# A minibinder against a MarR-family regulator

The target is a DNA-binding transcriptional regulator of the MarR family, from Sphingobacteriaceae.

Target sequence: MKSTELTNFEDRDRNIYRILYVLDRALEEWFKKNFDFSTYPDFQFTYLSFFMRIGLSGISNSELAALTGVTKQGASRIVKKLVSYDLVKAEKSTSDARLSKLYLTESGKLFYKEMDELTNELLIEHIKVVGAKKYHATIDTLIELTHYYQIKGKK

Starting binder: GVSLVVAIEKEDGEERLWVFTPWQSSTLKMKATSAVLKDNILTVSFEIFENGKKIAEATVEIDTSKPESTRTYEADGLTIKVIFKDNVAIIKPE

All structures and effects described here come from a computational model and remain untested by experiment.

## The binder's amino terminus and central loop

The first variant makes the swap V2M at the binder's Val2, which has no lasting contact with the target. It is predicted to boost binding and becomes the running best. Met2 only grazes target Tyr112 and Asp116, so the benefit may be indirect. Binder Ser3 gains a hydrogen bond to target Asn120, the Val19 backbone gains one to target His136, and Trp23 settles against target Met52. Binder Val88 and Ile90 lose touch with target Ile127 and Ile124, respectively.

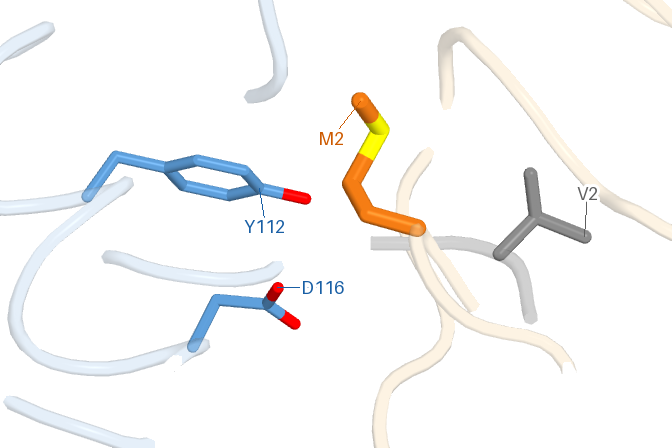
V2M beside target Tyr112 and Asp116, with the old side chain gray, the new one orange and target residues blue. Only one of the repeated predictions is pictured each time, with dashes for its possible hydrogen bonds; some don't hold up in repeat predictions, and the text doesn't count them.

T27S trims a binder loop residue that brushes target Ile54, Ser57 and Gly58. Predicted binding holds level, and Thr27 stays. Ser27 rests on target Ser57, while binder Ser26 loses a hydrogen bond to the target's Arg53 backbone. The threonine methyl seems dispensable.

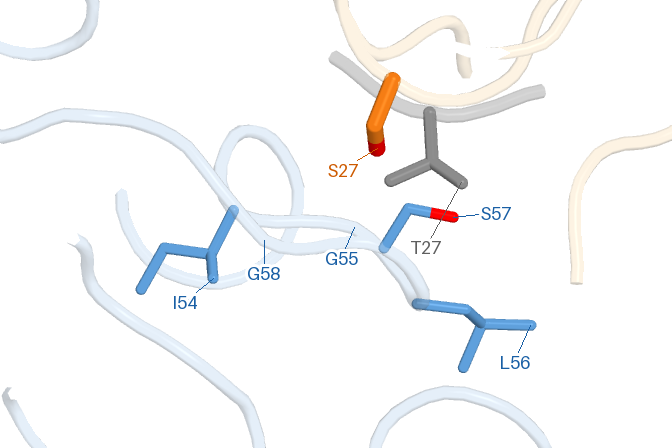
T27S beside target Ile54, Ser57 and Gly58.

## The patch around target Ile127 and His136

E9R+F20A+D86G alters three contacting residues. Glu9 hydrogen-bonds to the backbone of target Ala132 and Lys133, Phe20 lies against target Leu123, Ile127, Tyr135 and His136, and Asp86 forms a salt bridge with target Lys128. The variant is expected to hurt badly and is dropped. The model finds no reliable placement for it. Reversing a charge, removing a ring and deleting a salt bridge could each contribute.

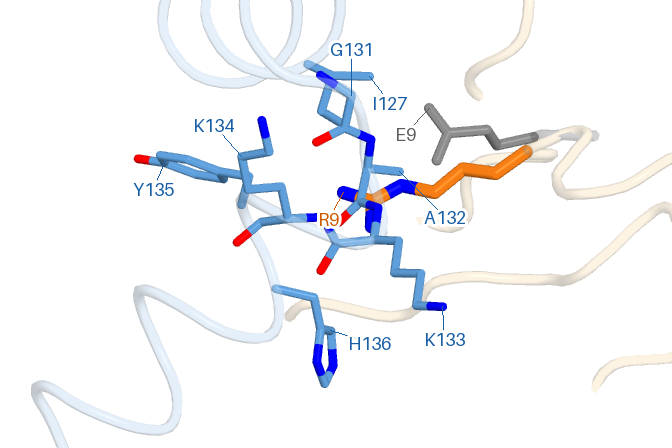
E9R near target Gly131, Ala132 and Lys133, with the variant laid onto the earlier design's pose.

F20T changes only the ring that spans this largely hydrophobic patch. The swap is predicted to diminish binding, so Phe20 remains. Thr20 reaches only target His136, and binder Ser3, Val19 and Trp23 each lose a hydrogen bond, although Val88 and Ile90 regain their lost contacts. A short, polar side chain probably cannot cover the surface that phenylalanine buries.

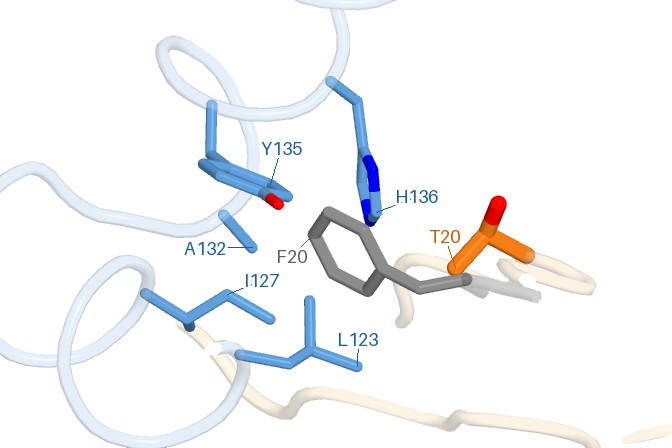
F20T among target Leu123, Ile127, Tyr135 and His136.

E9V+V19I+F20L replaces Glu9 and Phe20 again, along with Val19, whose backbone bonds to target His136. Binding is predicted to diminish sharply, and the running best stands. No trustworthy complex emerges. Valine cannot make glutamate's side-chain hydrogen bonds and leucine lacks the flat ring, but the swaps' effects cannot be separated.

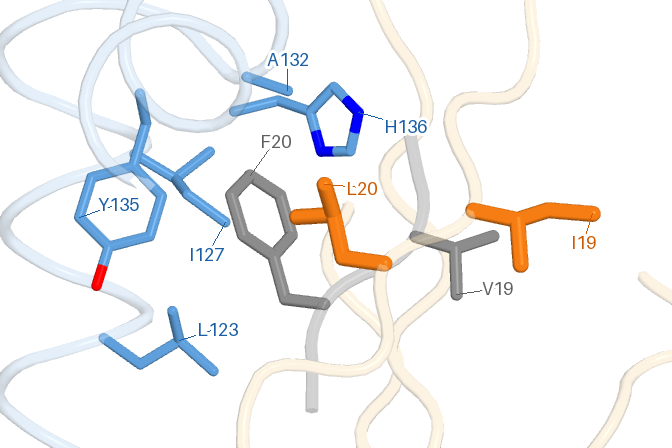
F20L and V19I near target Leu123, Ile127, Tyr135 and His136.

## The loop facing target Arg53

S26P+T27S pairs the earlier trim at Thr27 with a change at Ser26, which hydrogen-bonds to the backbone of target Arg53. The pair is expected to help, and both swaps enter the running best. Pro26 nestles against target Ile59 and Leu67, while Ser27 has only the light contacts that threonine had. Because T27S alone was neutral, proline is the likelier cause: its nonpolar ring suits these partners and may stiffen the loop.

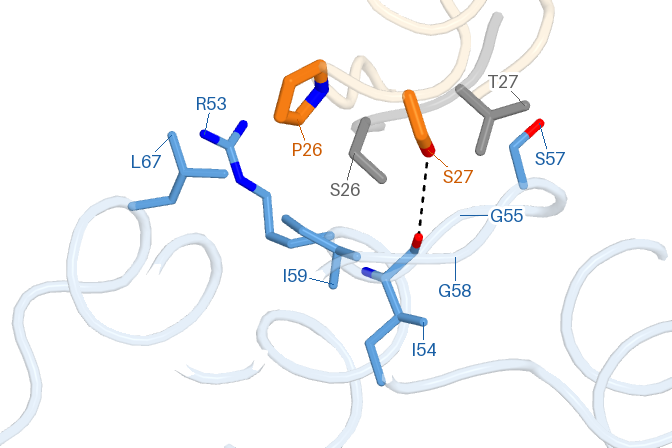
S26P and T27S near target Arg53, Ser57, Ile59 and Leu67.

P26R then replaces the ring resting on target Ile59 and Leu67. The model predicts diminished binding, and proline is kept. Arg26 forms a salt bridge with target Glu63, but an exposed charge pair apparently does not repay the lost hydrophobic contact.

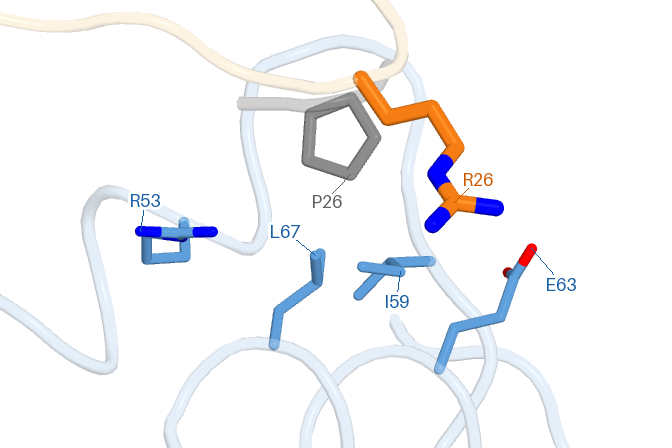
P26R near target Ile59, Glu63 and Leu67.

## The strands along the target's helices

S3T+F20Y enlarges Ser3, which hydrogen-bonds to target Asp116 and Asn120, and adds a hydroxyl to Phe20 on the hydrophobic patch. Together they are expected to hurt severely, and neither is retained. The binder's position becomes too uncertain to read contacts from, and either added group might crowd its site.

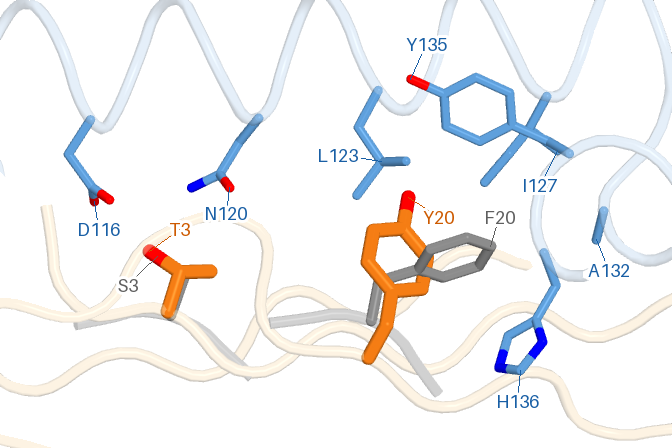
F20Y and S3T near target Asp116, Asn120, Leu123 and Ile127, with the variant laid onto the earlier design's pose.

V19A+F20Y combines the same ring change with a trim of Val19, the backbone partner of target His136. This variant is also predicted to diminish binding greatly and is discarded, again without a credible bound arrangement. Suspicion falls on the shared tyrosine, whose hydroxyl may be costly to bury, though F20Y is never tested alone.

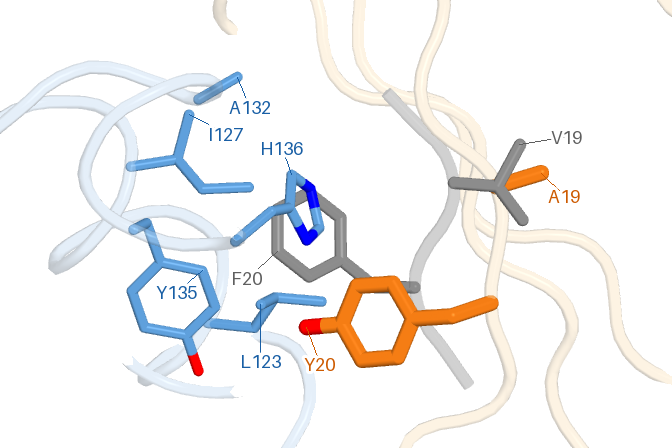
F20Y and V19A near target Leu123, Ile127, Tyr135 and His136.

K92E reverses the charge of Lys92, which in the running best forms a salt bridge with target Glu117. The reversal is expected to hurt and is left behind. Glu92 gives up the bridge and sits close to target Asp116, so repulsion from this acidic stretch is the likely reason.

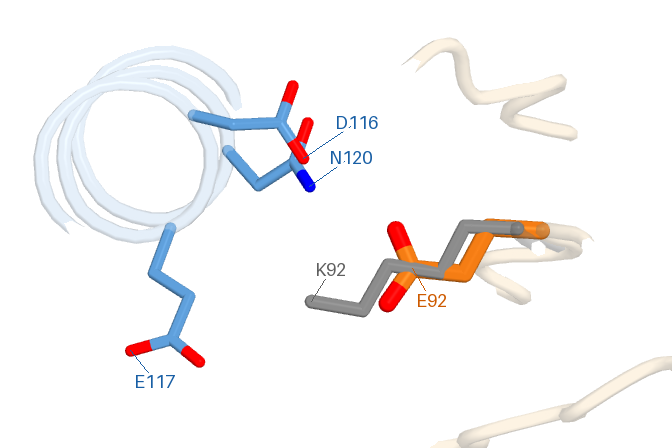
K92E beside target Asp116, Glu117 and Asn120.

## The central loop and positions away from the target

S25P puts proline in place of Ser25, which leans on target Arg53. Predicted binding is diminished, so serine stays. Pro25 keeps no stable contact, and the binder shifts, losing the hydrogen bonds from Ser3 and Val19 while Trp23, Val88 and Ile90 pick up contacts. Proline's backbone constraint may suit position 26 yet distort the loop one residue earlier.

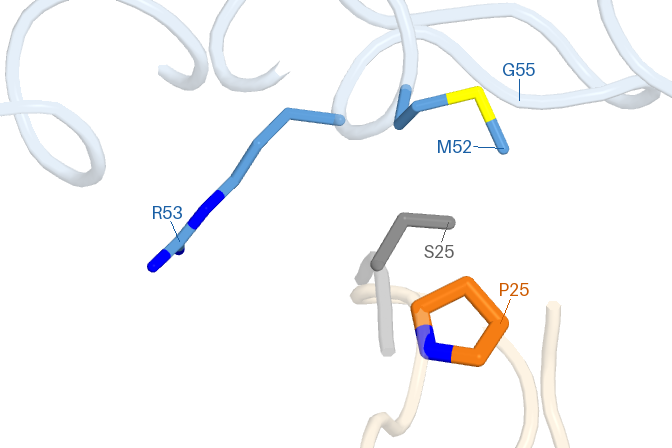
S25P near target Met52, Arg53 and Gly55.

L17A shortens a binder strand residue with no persistent target contact. It is predicted to boost binding and joins the running best. Ala17 makes no contact either, but binder Trp23 now reaches target Leu48, and Ser25 hydrogen-bonds to the target's Arg53 backbone. A small adjustment within the binder is plausible, though the contacts do not establish a cause.

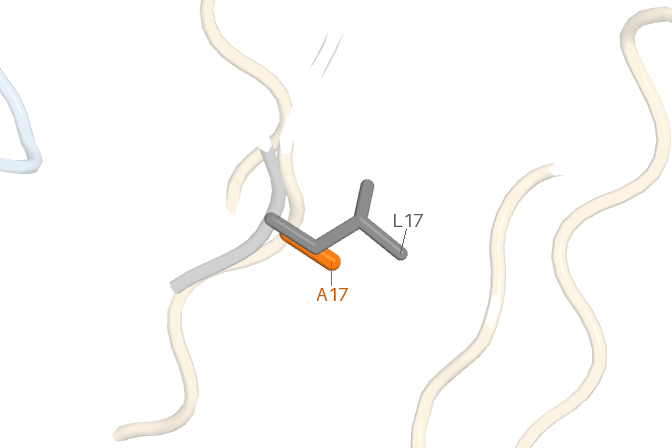
L17A, with no target residue close enough to be drawn.

V36E introduces a charge at Val36, which also lies clear of the target. The swap is expected neither to help nor to hurt and is not adopted. Glu36 finds no partner. Binder Ser25 loses its new hydrogen bond, which suggests that this bond matters little.

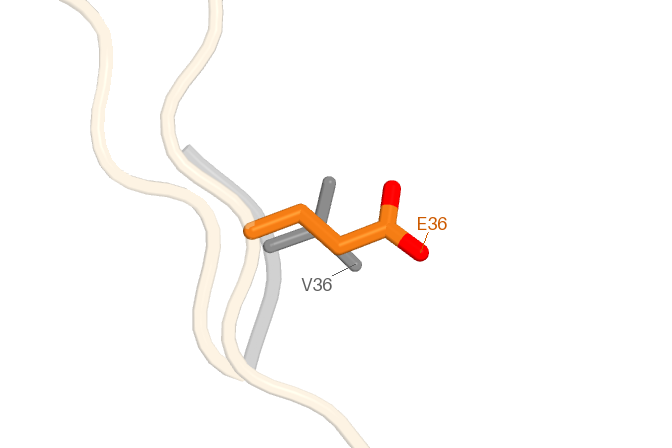
V36E, with no target residue near enough to show.

## The region around target Lys133 and the periphery

V19H+P22E+D86E changes Val19, bonded through its backbone to target His136; Pro22, which rests on target Leu123; and Asp86, paired with target Lys128. A large drop in binding is predicted, and the variant is set aside. The binder shifts: His19 loses the backbone bond, Glu22 only skims target Leu123 and Tyr135, and Glu86 keeps its salt bridge but approaches the like charge of target Glu125. Binder Ser3 and Glu9 also lose hydrogen bonds, despite added contacts from Val88 and Ile90. A charge beside the hydrophobic patch may be part of the trouble, but no swap is isolated.

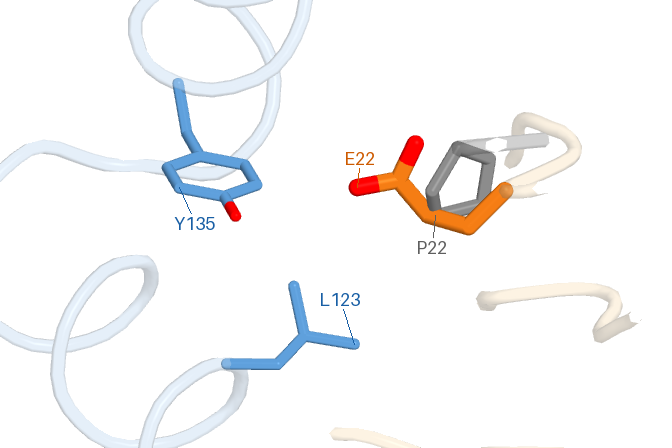
P22E near target Leu123 and Tyr135, with the old binder laid onto the new pose.

E11I removes the charge of Glu11, which lies along target Lys133 and forms a salt bridge with it. Binding is predicted to stay about the same, and the running best is unchanged. Ile11 still touches the lysine, so nonpolar contact may compensate for the bridge.

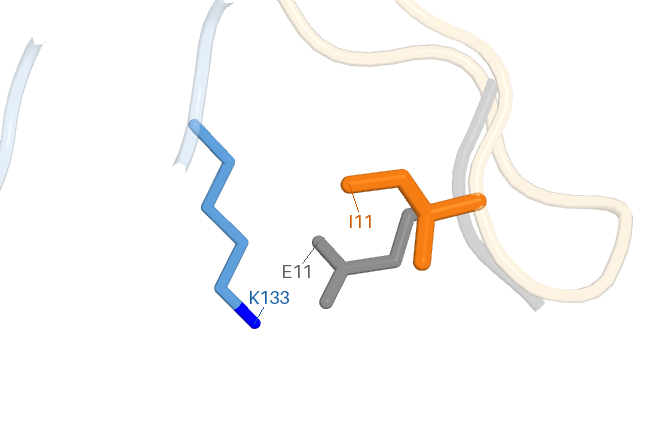
E11I beside target Lys133.

K10E+E11D+W18Y alters Lys10, which has no regular target partner; Glu11, paired with target Lys133; and Trp18, which covers target Ala132, Lys133 and His136. The combination is expected to help and becomes the running best. Glu10 stays out of contact, Asp11 preserves the salt bridge, and Tyr18 covers the same residues as tryptophan, while binder Ser25 loses its bond to target Arg53. Extra negative charge near the target's lysines might contribute, but the contacts neither explain the gain nor single out a swap.

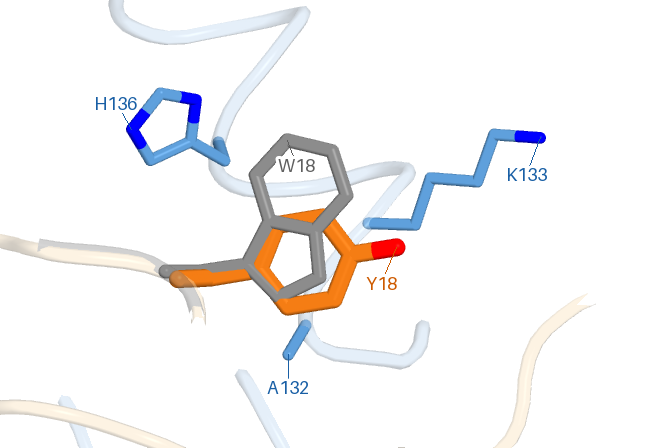
W18Y against target Ala132, Lys133 and His136.

N40G removes the side chain of Asn40, in a binder loop away from the target. Predicted binding scarcely moves, and asparagine is retained. Gly40 likewise makes no contact.

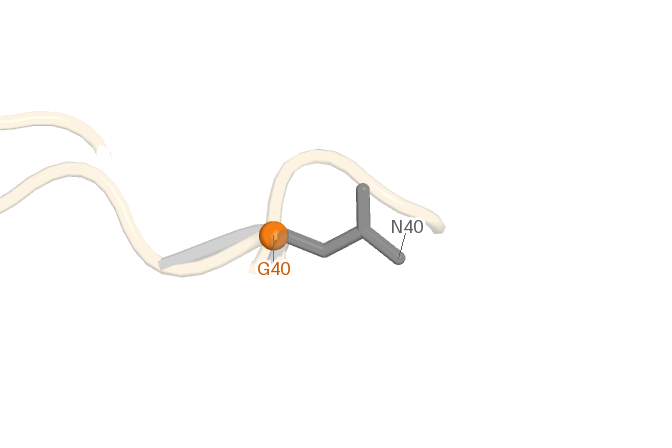
N40G, with no target residue within drawing range.

E15K+Q24G+P93I changes Glu15 and Pro93, both out of contact, and Gln24, which grazes target Arg53. The variant is expected to make little difference and is not carried forward. Lys15 and Ile93 find no partners, and Gly24 remains marginal. Binder Met2, Ser25 and Ile90 gain contacts with target Lys113, Arg53 and Ile124, respectively, without evident benefit.

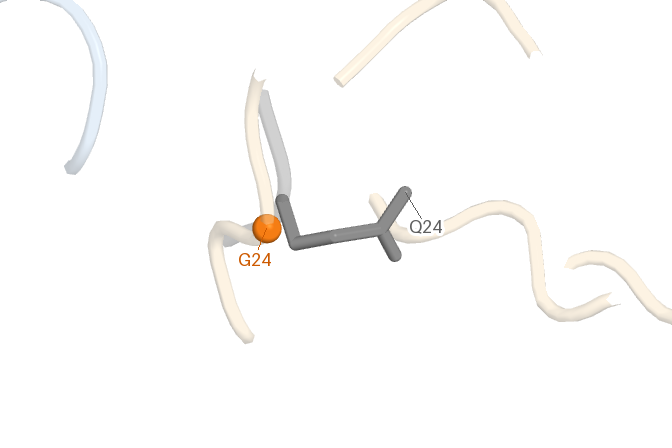
Q24G beside target Arg53.

## What the target wants from a binder

The best design overall carries V2M+K10E+E11D+L17A+W18Y+S26P+T27S. It is predicted to bind far better than the starting binder, and its interface is modelled with confidence.

Final binder: GMSLVVAIEEDDGEERAYVFTPWQSPSLKMKATSAVLKDNILTVSFEIFENGKKIAEATVEIDTSKPESTRTYEADGLTIKVIFKDNVAIIKPE

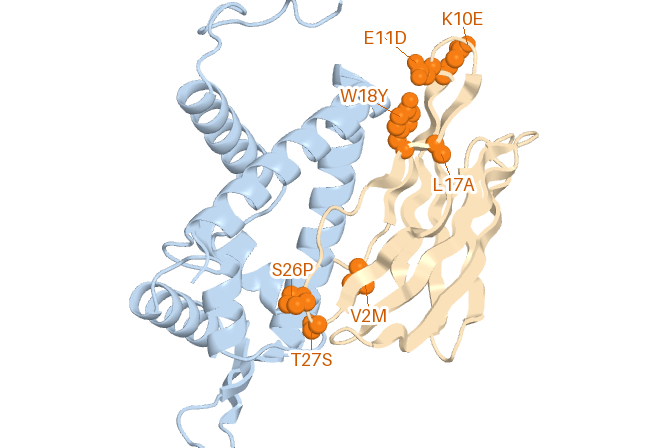
The final complex, with the target pale blue, the binder pale orange and side chains that differ from the start as orange spheres.

The predictions favor phenylalanine at binder position 20, against target Leu123, Ile127, Tyr135 and His136, with Val5 and Val88 extending the hydrophobic contact to target Leu123 and Ile124. In the central loop they favor Pro26 against target Ile59 and Leu67, alongside Ser25 and a Trp23 that lies on target Ser49, Met52 and Thr119. An aromatic residue at position 18 covers target Ala132, Lys133 and His136.

Among polar contacts, the favored designs keep Ser3 bonded to target Asp116 and Asn120, Glu9 to the backbone of target Ala132 and Lys133, and the Val19 backbone to target His136. Lys92 complements the target's acidic stretch, whereas position 11 tolerates an acid or isoleucine. Met2 and Ala17 are favored too, probably for indirect reasons.

The predictions argue against threonine at binder position 20, proline at 25, arginine at 26 and glutamate at 92. Every variant that replaces Phe20 fares worse, making it the residue to preserve first.